Scientist: The target is KLLA0E04115p from Kluyveromyces: MSLPELPPRPDRPKSTESLHCSDVELPQNVDLLTFNDIQQLLQQQDMPKEYAKRFNDNLVQDISNKSVAWKAQAEQLIEGLNKLAENKRHLKGELDSFKKLEFEYMKKWQDLDLLINSKFSNDALKKQLRHNVINLDEKSSHMVNEVPVTDESLDLFLEQYVNERTEYHLQREKLATWEQQDTLRLP

The starting minibinder is: MKYFRIFRRLIDRFGFTPEQVEFLAELAGSGFGRDAAFRRLRRNPSVSLSSYIALDFLFAVLRERRR

This is the structural model for those sequences.
């Protein structure tokens, strides 16, 4: 029969649980034995053997119960560590998503800045004014191709022509002034 | 002849003197481009917006006659 091999006898310091080996382990009930019980014990001699077995069984059960409890504690720790690892992975995913949104936000700011510079920059506004001057010139240039047939039609034509060329020359001077001011400004 | 009627109405409307009309005609006929003529016109102390409009009309007439 394979004995339950206690771990190779732990050379335990005899300081703490040294049950005195010189103290014979008396049955707990020795003080309660009656004369008849002593006689019966002397006749059969099975009582000490049975008591020692119960003591050993209780000790084995206590160690087993502690072992089960320690296993349960270890399993709880492992479960806690697994939850922490899962939470760490989740937090990293959230951080990566935030960095992605931050990058998209920065890109949208760059796109907005490019749009503003293309539409509302000093250069874009000056180009628009130059374009308006050209359009005013073309619009009123075509007026000279139409022939007034009466003196009343001529008076209406002349007023409209003067009005349109006045606007053209005002915008033209505005552009020329702007271009002169740009020459005096640093870049 | 429609251009002459229009130009005469411009002269009357703006009240140009014969000297001013001669000056505008000289600028238009001198071989300058329109922008160069406008710069020359700006140097004259009696320049007004009316002078620019009249000179502009003369260049429009020259452009039409070259067609």
């Amino acid at each position: 029969m394979s004995l339950p091999e206690l771990p190779p006898r732990p050379d335990r310091p005899k300081s703490t649980e040294s049950l005195h080996c010189s103290d014979v382990e008396l049955p707990q009930n020795v003080d309660l034995l009656t004369f008849n019980d002593i006689q019966q014990l002397l006749q059969q001699q099975d009582m000490p053997k049975e008591y020692a077995k119960r003591f050993n069984d209780n000790l084995v059960q206590d160690i087993s119960n502690k072992s089960v409890a320690w296993k349960a504690q270890a399993e709880q720790l492992i479960e806690g560590l697994n939850k922490l690892a899962e939470n760490k992975r989740h937090l990293k995913g959230e951080l990566d998503s935030f960095k992605k949104l931050e990058f998209e936000y920065m890109k949208k700011w760059q796109d907005l800045d490019l749009l503003i510079n293309s539409k509302f920059s000093n250069d874009a506004l000056k180009k628009q004014l130059r374009h308006n001057v050209i359009n005013l010139d073309e619009k009123s240039s075509h007026m000279v191709n139409e022939v007034p047939v009466t003196d009343e039609s001529l008076d209406l034509f002349l007023e409209q022509y003067v009005n349109e060329r006045t606007e053209y020359h005002l915008q033209r001077e505005k552009l020329a002034t702007w271009e002169q001011q740009d020459t005096l400004r640093l870049p | 002849m429609k251009y002459f009627r229009i130009f005469r109405r411009l002269i009357d409307r703006f009240g140009f003197t014969p000297e001013q009309v001669e000056f505008l005609a000289e600028l238009a006929g001198s071989g300058f481009g329109r922008d160069a003529a406008f710069r020359r016109l700006r140097r004259n102390p009696s320049v007004s917006l009316s002078s620019y409009i009249a000179l502009d009309f003369l260049f429009a007439v020259l452009r039409e006659r070259r067609r």

Colleague: Every structure and binding effect here is computed rather than measured.

Scientist: The first candidate combines R5→A and I53→S. Binder R5 forms a salt bridge with target D151 and touches L154, while binder I53 rests against target R165 and T166. Is the result a stronger or weaker binder?

Colleague: Much weaker, by prediction. No reliable bound arrangement emerges. Losing a charge pair and a nonpolar contact could both matter, but their effects can't be separated.

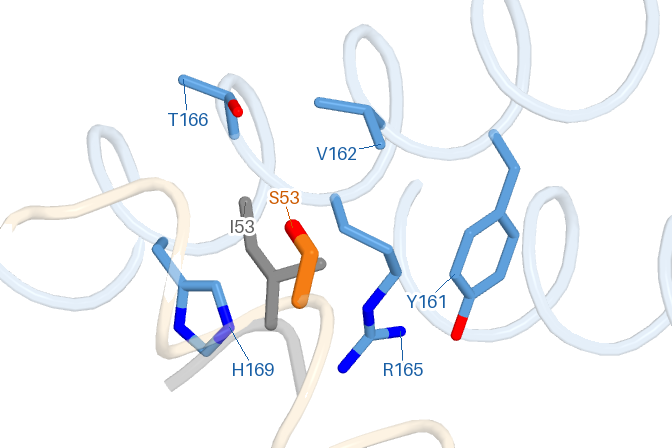
I53→S near target Y161, V162, R165 and T166, with the old side chain gray, the new one orange and target residues blue. Here and below, any dashes link polar atoms that lie close in one sampled model; only those that persist from model to model count as bonds in the text.

Scientist: Next come I6→R and D56→N. Binder I6 touches target L154 and F157; binder D56 pairs with target R165 and hydrogen-bonds to H169. Is this predicted to improve on the working design?

Colleague: No, it's a large step backward, with no dependable placement. Plausibly, arginine brings charge into a hydrophobic patch while asparagine removes it from a salt bridge.

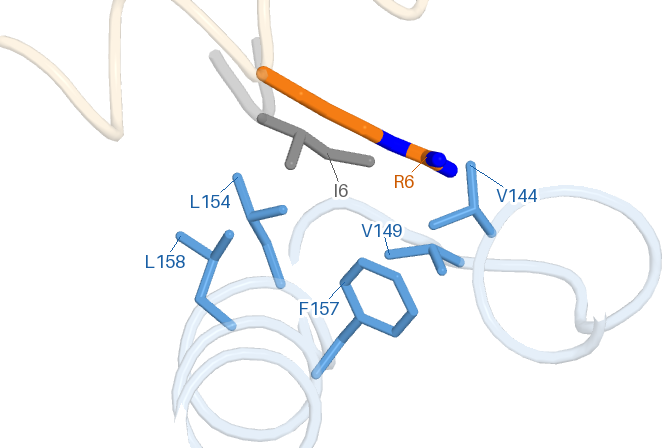
I6→R beside target V149, L154 and F157.

Scientist: Binder R43, in helix 3, has no lasting contact with the target. Does R43→A improve affinity?

Colleague: No, predicted affinity is about steady, so the mutation isn't kept. Alanine makes no lasting contact either, which probably explains the indifference, though binder R5 gains a hydrogen bond to the backbone of target V149.

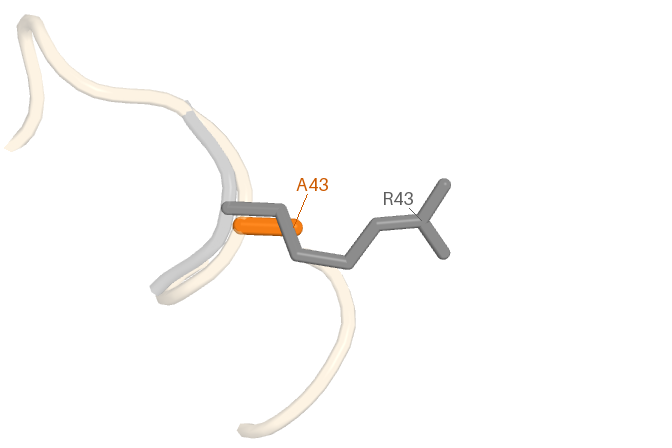
R43→A, with no target residue close enough to draw.

Scientist: Binder F57, in helix 4, lies against target V144 and Y161. Does F57→I make the association less stable?

Colleague: Yes, far less stable in the prediction, and the binder's position becomes uncertain. Isoleucine is hydrophobic too, so the ring's size and flat shape seem to matter.

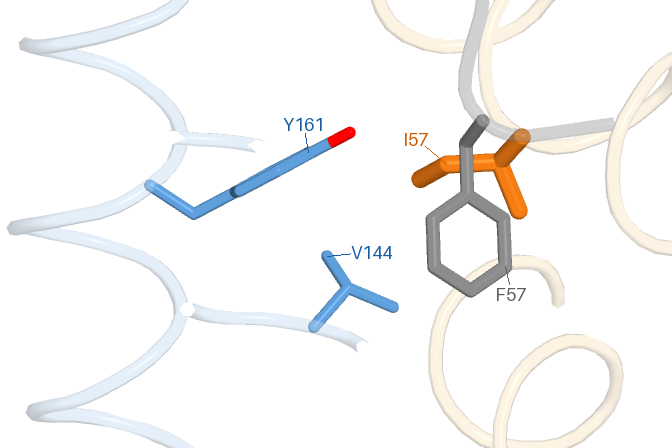
F57→I beside target V144 and Y161.

Scientist: Binder L10 contacts target L158, and binder R63 just grazes target S141. After L10→A and R63→K, how does binding compare with the working design?

Colleague: It's predicted to be much worse, without a trustworthy bound structure. I suspect alanine leaves a hydrophobic gap, although the lysine may contribute.

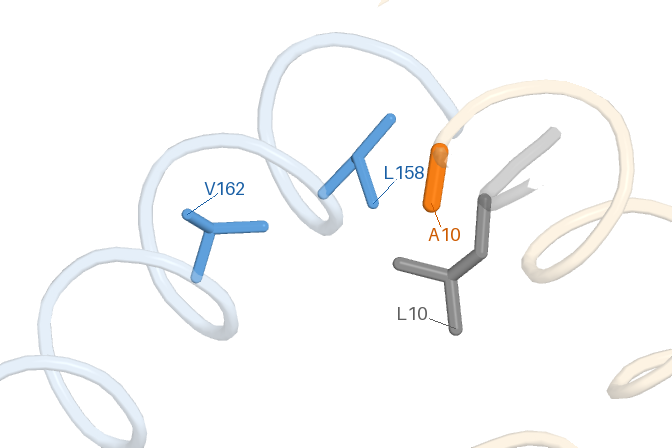
L10→A near target L158 and V162.

Scientist: Binder N44 sits in a loop without persistent target contact. Is N44→F expected to keep, gain or lose binding?

Colleague: It's expected to gain, and this becomes the working design. Phenylalanine has no persistent contact either. Elsewhere, binder R42 gains hydrogen bonds to target T177 and Q180, and target R172 gains contact with binder Y52 while losing its salt bridge to binder D35. The effect may be indirect; the contacts don't reveal how.

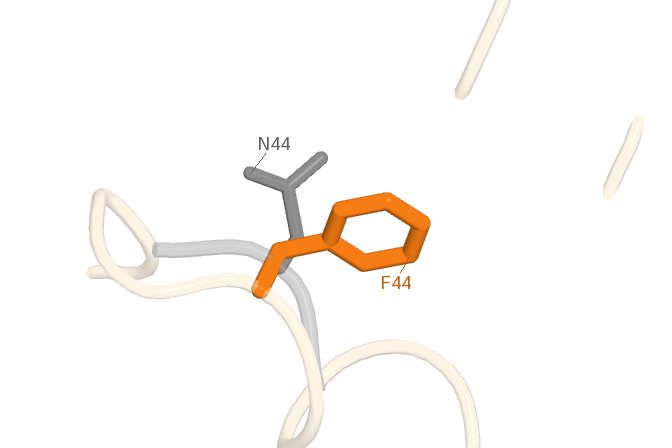
N44→F, with the old binder overlaid on the new pose and no target residue close enough to draw.

Scientist: Now take A37→S with A60→Y. Binder A37 has no regular target partner, and binder A60, in helix 4, touches target V144. Stronger or weaker?

Colleague: Stronger, as modelled, and both mutations carry forward. Tyrosine keeps the contact with target V144 and hydrogen-bonds to S141, while the new serine stays unengaged. Binder R9 gains contact with target L158, and binder R5 loses its bridge to target D151. Tyrosine's reach is a plausible explanation, but neither mutation is tested alone.

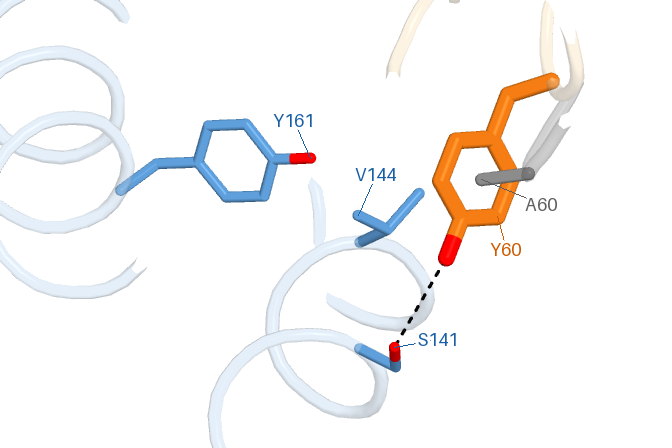
A60→Y beside target S141, V144 and Y161.

Scientist: Another candidate has I53→D and Y60→D, replacing the isoleucine beside target R165 and the tyrosine against target S141 and V144. Is it predicted to be an improvement?

Colleague: No, a major setback, with no convincing docked arrangement. Despite the target's nearby arginine, aspartates probably lose nonpolar packing and are costly to pull out of water.

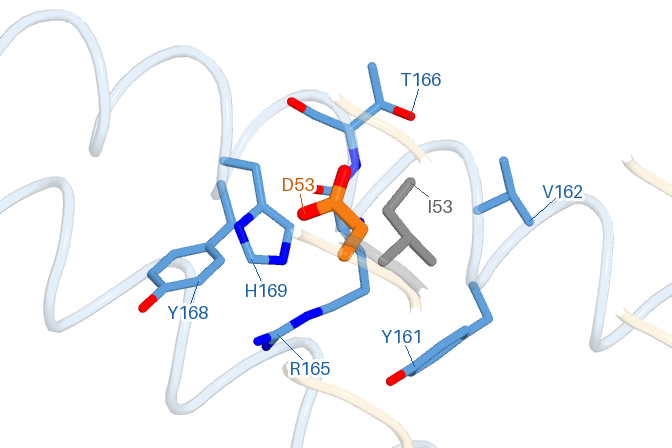
I53→D overlaid on the earlier pose, near target Y161, V162, R165 and T166.

Scientist: Does I53→R alone, at that same spot beside target R165, improve affinity?

Colleague: No, computed affinity drops sharply, and the binding geometry is unresolved. Target R165 may repel arginine, but the serine and aspartate candidates also fare badly, suggesting a broader need for a nonpolar side chain.

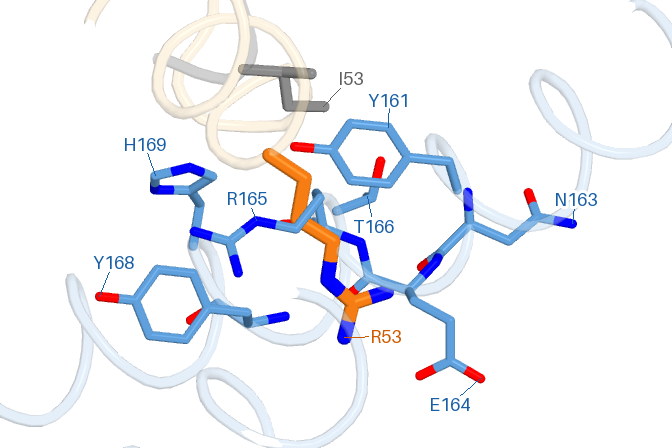
I53→R overlaid on the earlier pose, near target Y161, R165, T166 and H169.

Scientist: Binder D56, in helix 4, engages target R165 and H169. Does D56→Q destabilize the association?

Colleague: Yes, the predicted association is far less stable, with no clear bound position. Like asparagine earlier, glutamine can hydrogen-bond but is neutral, so the negative charge appears important.

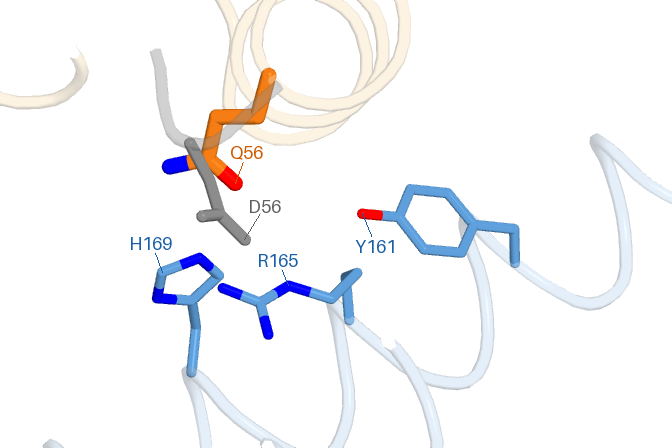
D56→Q beside target Y161, R165 and H169.

Scientist: In helix 1, binder L10 and F14 meet target L158 and V162, respectively. How does a candidate with L10→V and F14→M compare with the working design?

Colleague: Its modelled binding is much worse. Both replacements keep their partners, and binder R42 adds packing against target E173. But binder R34 loses a hydrogen bond to target Y168, and binder D56 and F57 lose packing against target H169 and V144, respectively. Perhaps the altered shapes shift how the other helices sit.

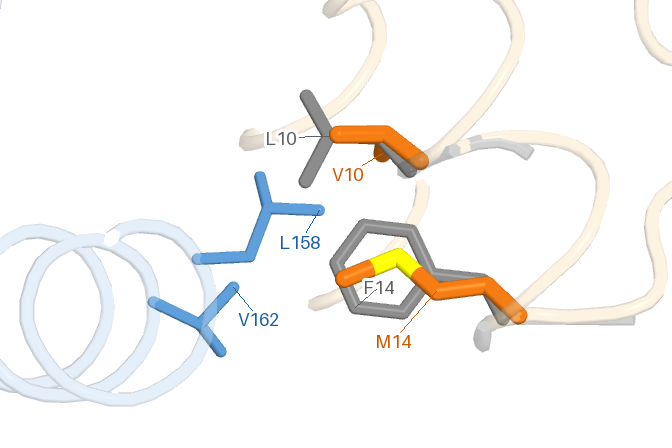
L10→V and F14→M beside target L158 and V162.

Scientist: Binder R13, also in helix 1, only brushes target E159 and V162. Should R13→K keep, gain or lose binding?

Colleague: It's predicted to lose a great deal. Lysine settles against target V162, and binder R5 and D35 regain their salt bridges. Meanwhile, binder L49, Y52 and Y60 lose interactions with target L170, R172 and S141, respectively. Since the charge is preserved, these mixed changes don't readily explain so large a loss.

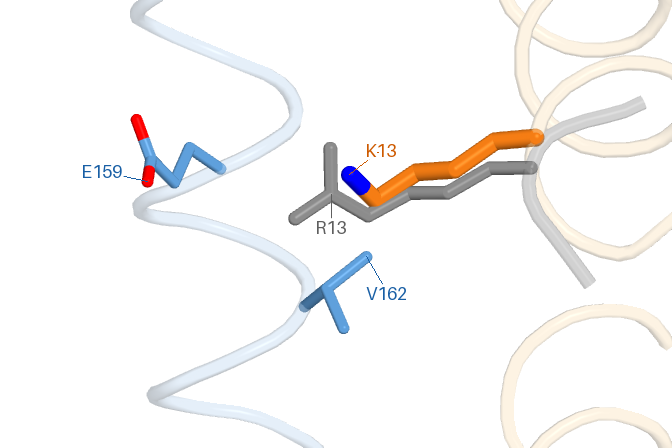
R13→K beside target E159 and V162.

Scientist: Binder F38, in helix 3, leans on target H169 and R172. Would you call the F38→Y candidate stronger or weaker?

Colleague: Stronger in the prediction, so it becomes the working design. The ring keeps both contacts, and tyrosine adds a hydrogen bond to target R165. Among other shifts, binder R5 recovers its bridge to target D151, while binder R34 loses its hydrogen bond to target Y168. The likely benefit is adding a polar interaction while retaining the ring's packing.

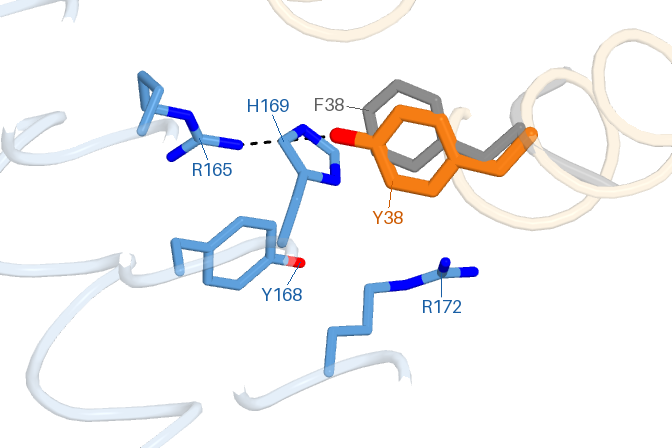
F38→Y near target R165, Y168, H169 and R172, with the old binder overlaid on the new pose.

Scientist: Back to binder Y60, which hydrogen-bonds to target S141 and touches V144. Does Y60→E improve affinity?

Colleague: No, predicted affinity drops. Glutamate hydrogen-bonds to target S141 and N145 and still touches V144. However, binder I6 loses contact with target V149 and L154, and binder Y38 loses its bond to target R165. The added hydrogen bonding may not repay losing the ring and partly burying a charge.

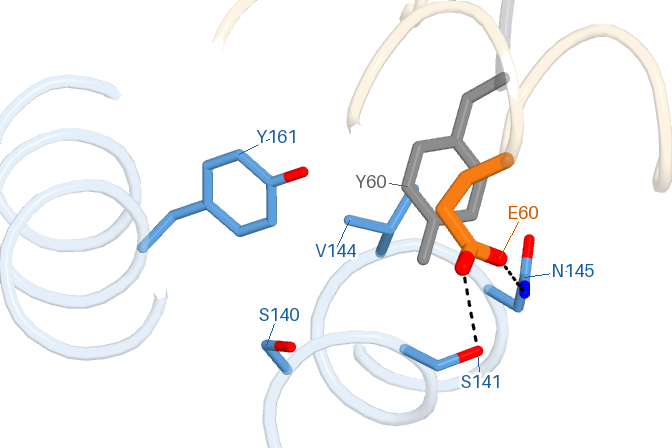
Y60→E beside target S141, V144 and N145.

Scientist: Consider V47→M with L49→K. Binder V47, in a loop, skims target E104; binder L49, in helix 4, nestles against target F103, T166 and H169. Is this a predicted improvement?

Colleague: No, a long step backward. Methionine finds no lasting partner, and lysine trades leucine's packing for a salt bridge with target E173. Binder R9 and R13 also gain salt bridges, while binder Y38 loses its bond to target R165. The lost packing may outweigh the new charge pairs, though neither mutation is isolated.

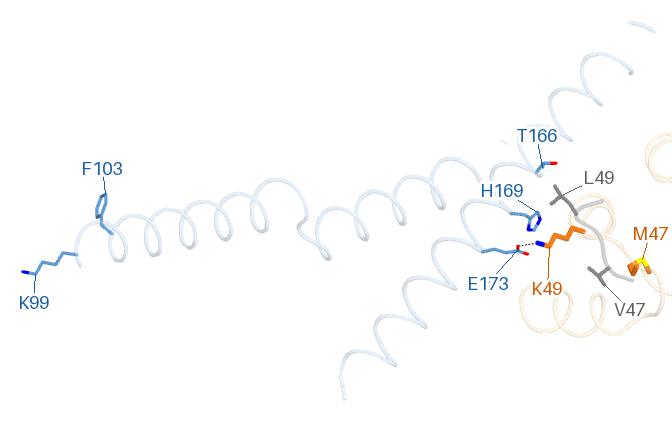
V47→M and L49→K near target F103, T166, H169 and E173.

Scientist: Which design is best overall?

Colleague: The one carrying A37→S, F38→Y, N44→F and A60→Y, predicted to bind far better than the start: MKYFRIFRRLIDRFGFTPEQVEFLAELAGSGFGRDASYRRLRRFPSVSLSSYIALDFLFYVLRERRR

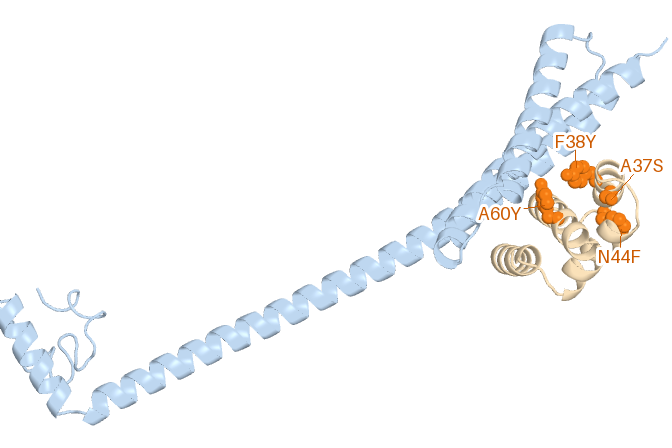
The final complex, with the target pale blue, the binder pale orange and side chains that differ from the start as orange spheres.

Scientist: So what does this target want from a binder?

Colleague: The predictions favor well-fitted nonpolar packing supported by specific polar bonds. On binder helix 4, that means leucine at 49 against target F103, isoleucine at 53 against target Y161, V162 and R165, aspartate at 56 for target R165 and H169, phenylalanine at 57 against target V144 and Y161, and tyrosine at 60 reaching target S141.

On helix 1, they favor keeping binder I6, L10 and F14 against the target's hydrophobic stretch of L154, F157, L158 and V162, flanked by binder arginines at 5, 9 and 13 near acidic target residues. They also prefer tyrosine at binder position 38, bonding to target R165, and, for unclear reasons, phenylalanine at 44.

They argue against putting charges at the packing positions, shrinking those side chains or neutralizing binder D56, though some of that evidence comes from paired mutations. Even conservative swaps can be costly, and added salt bridges or hydrogen bonds don't guarantee better predicted binding.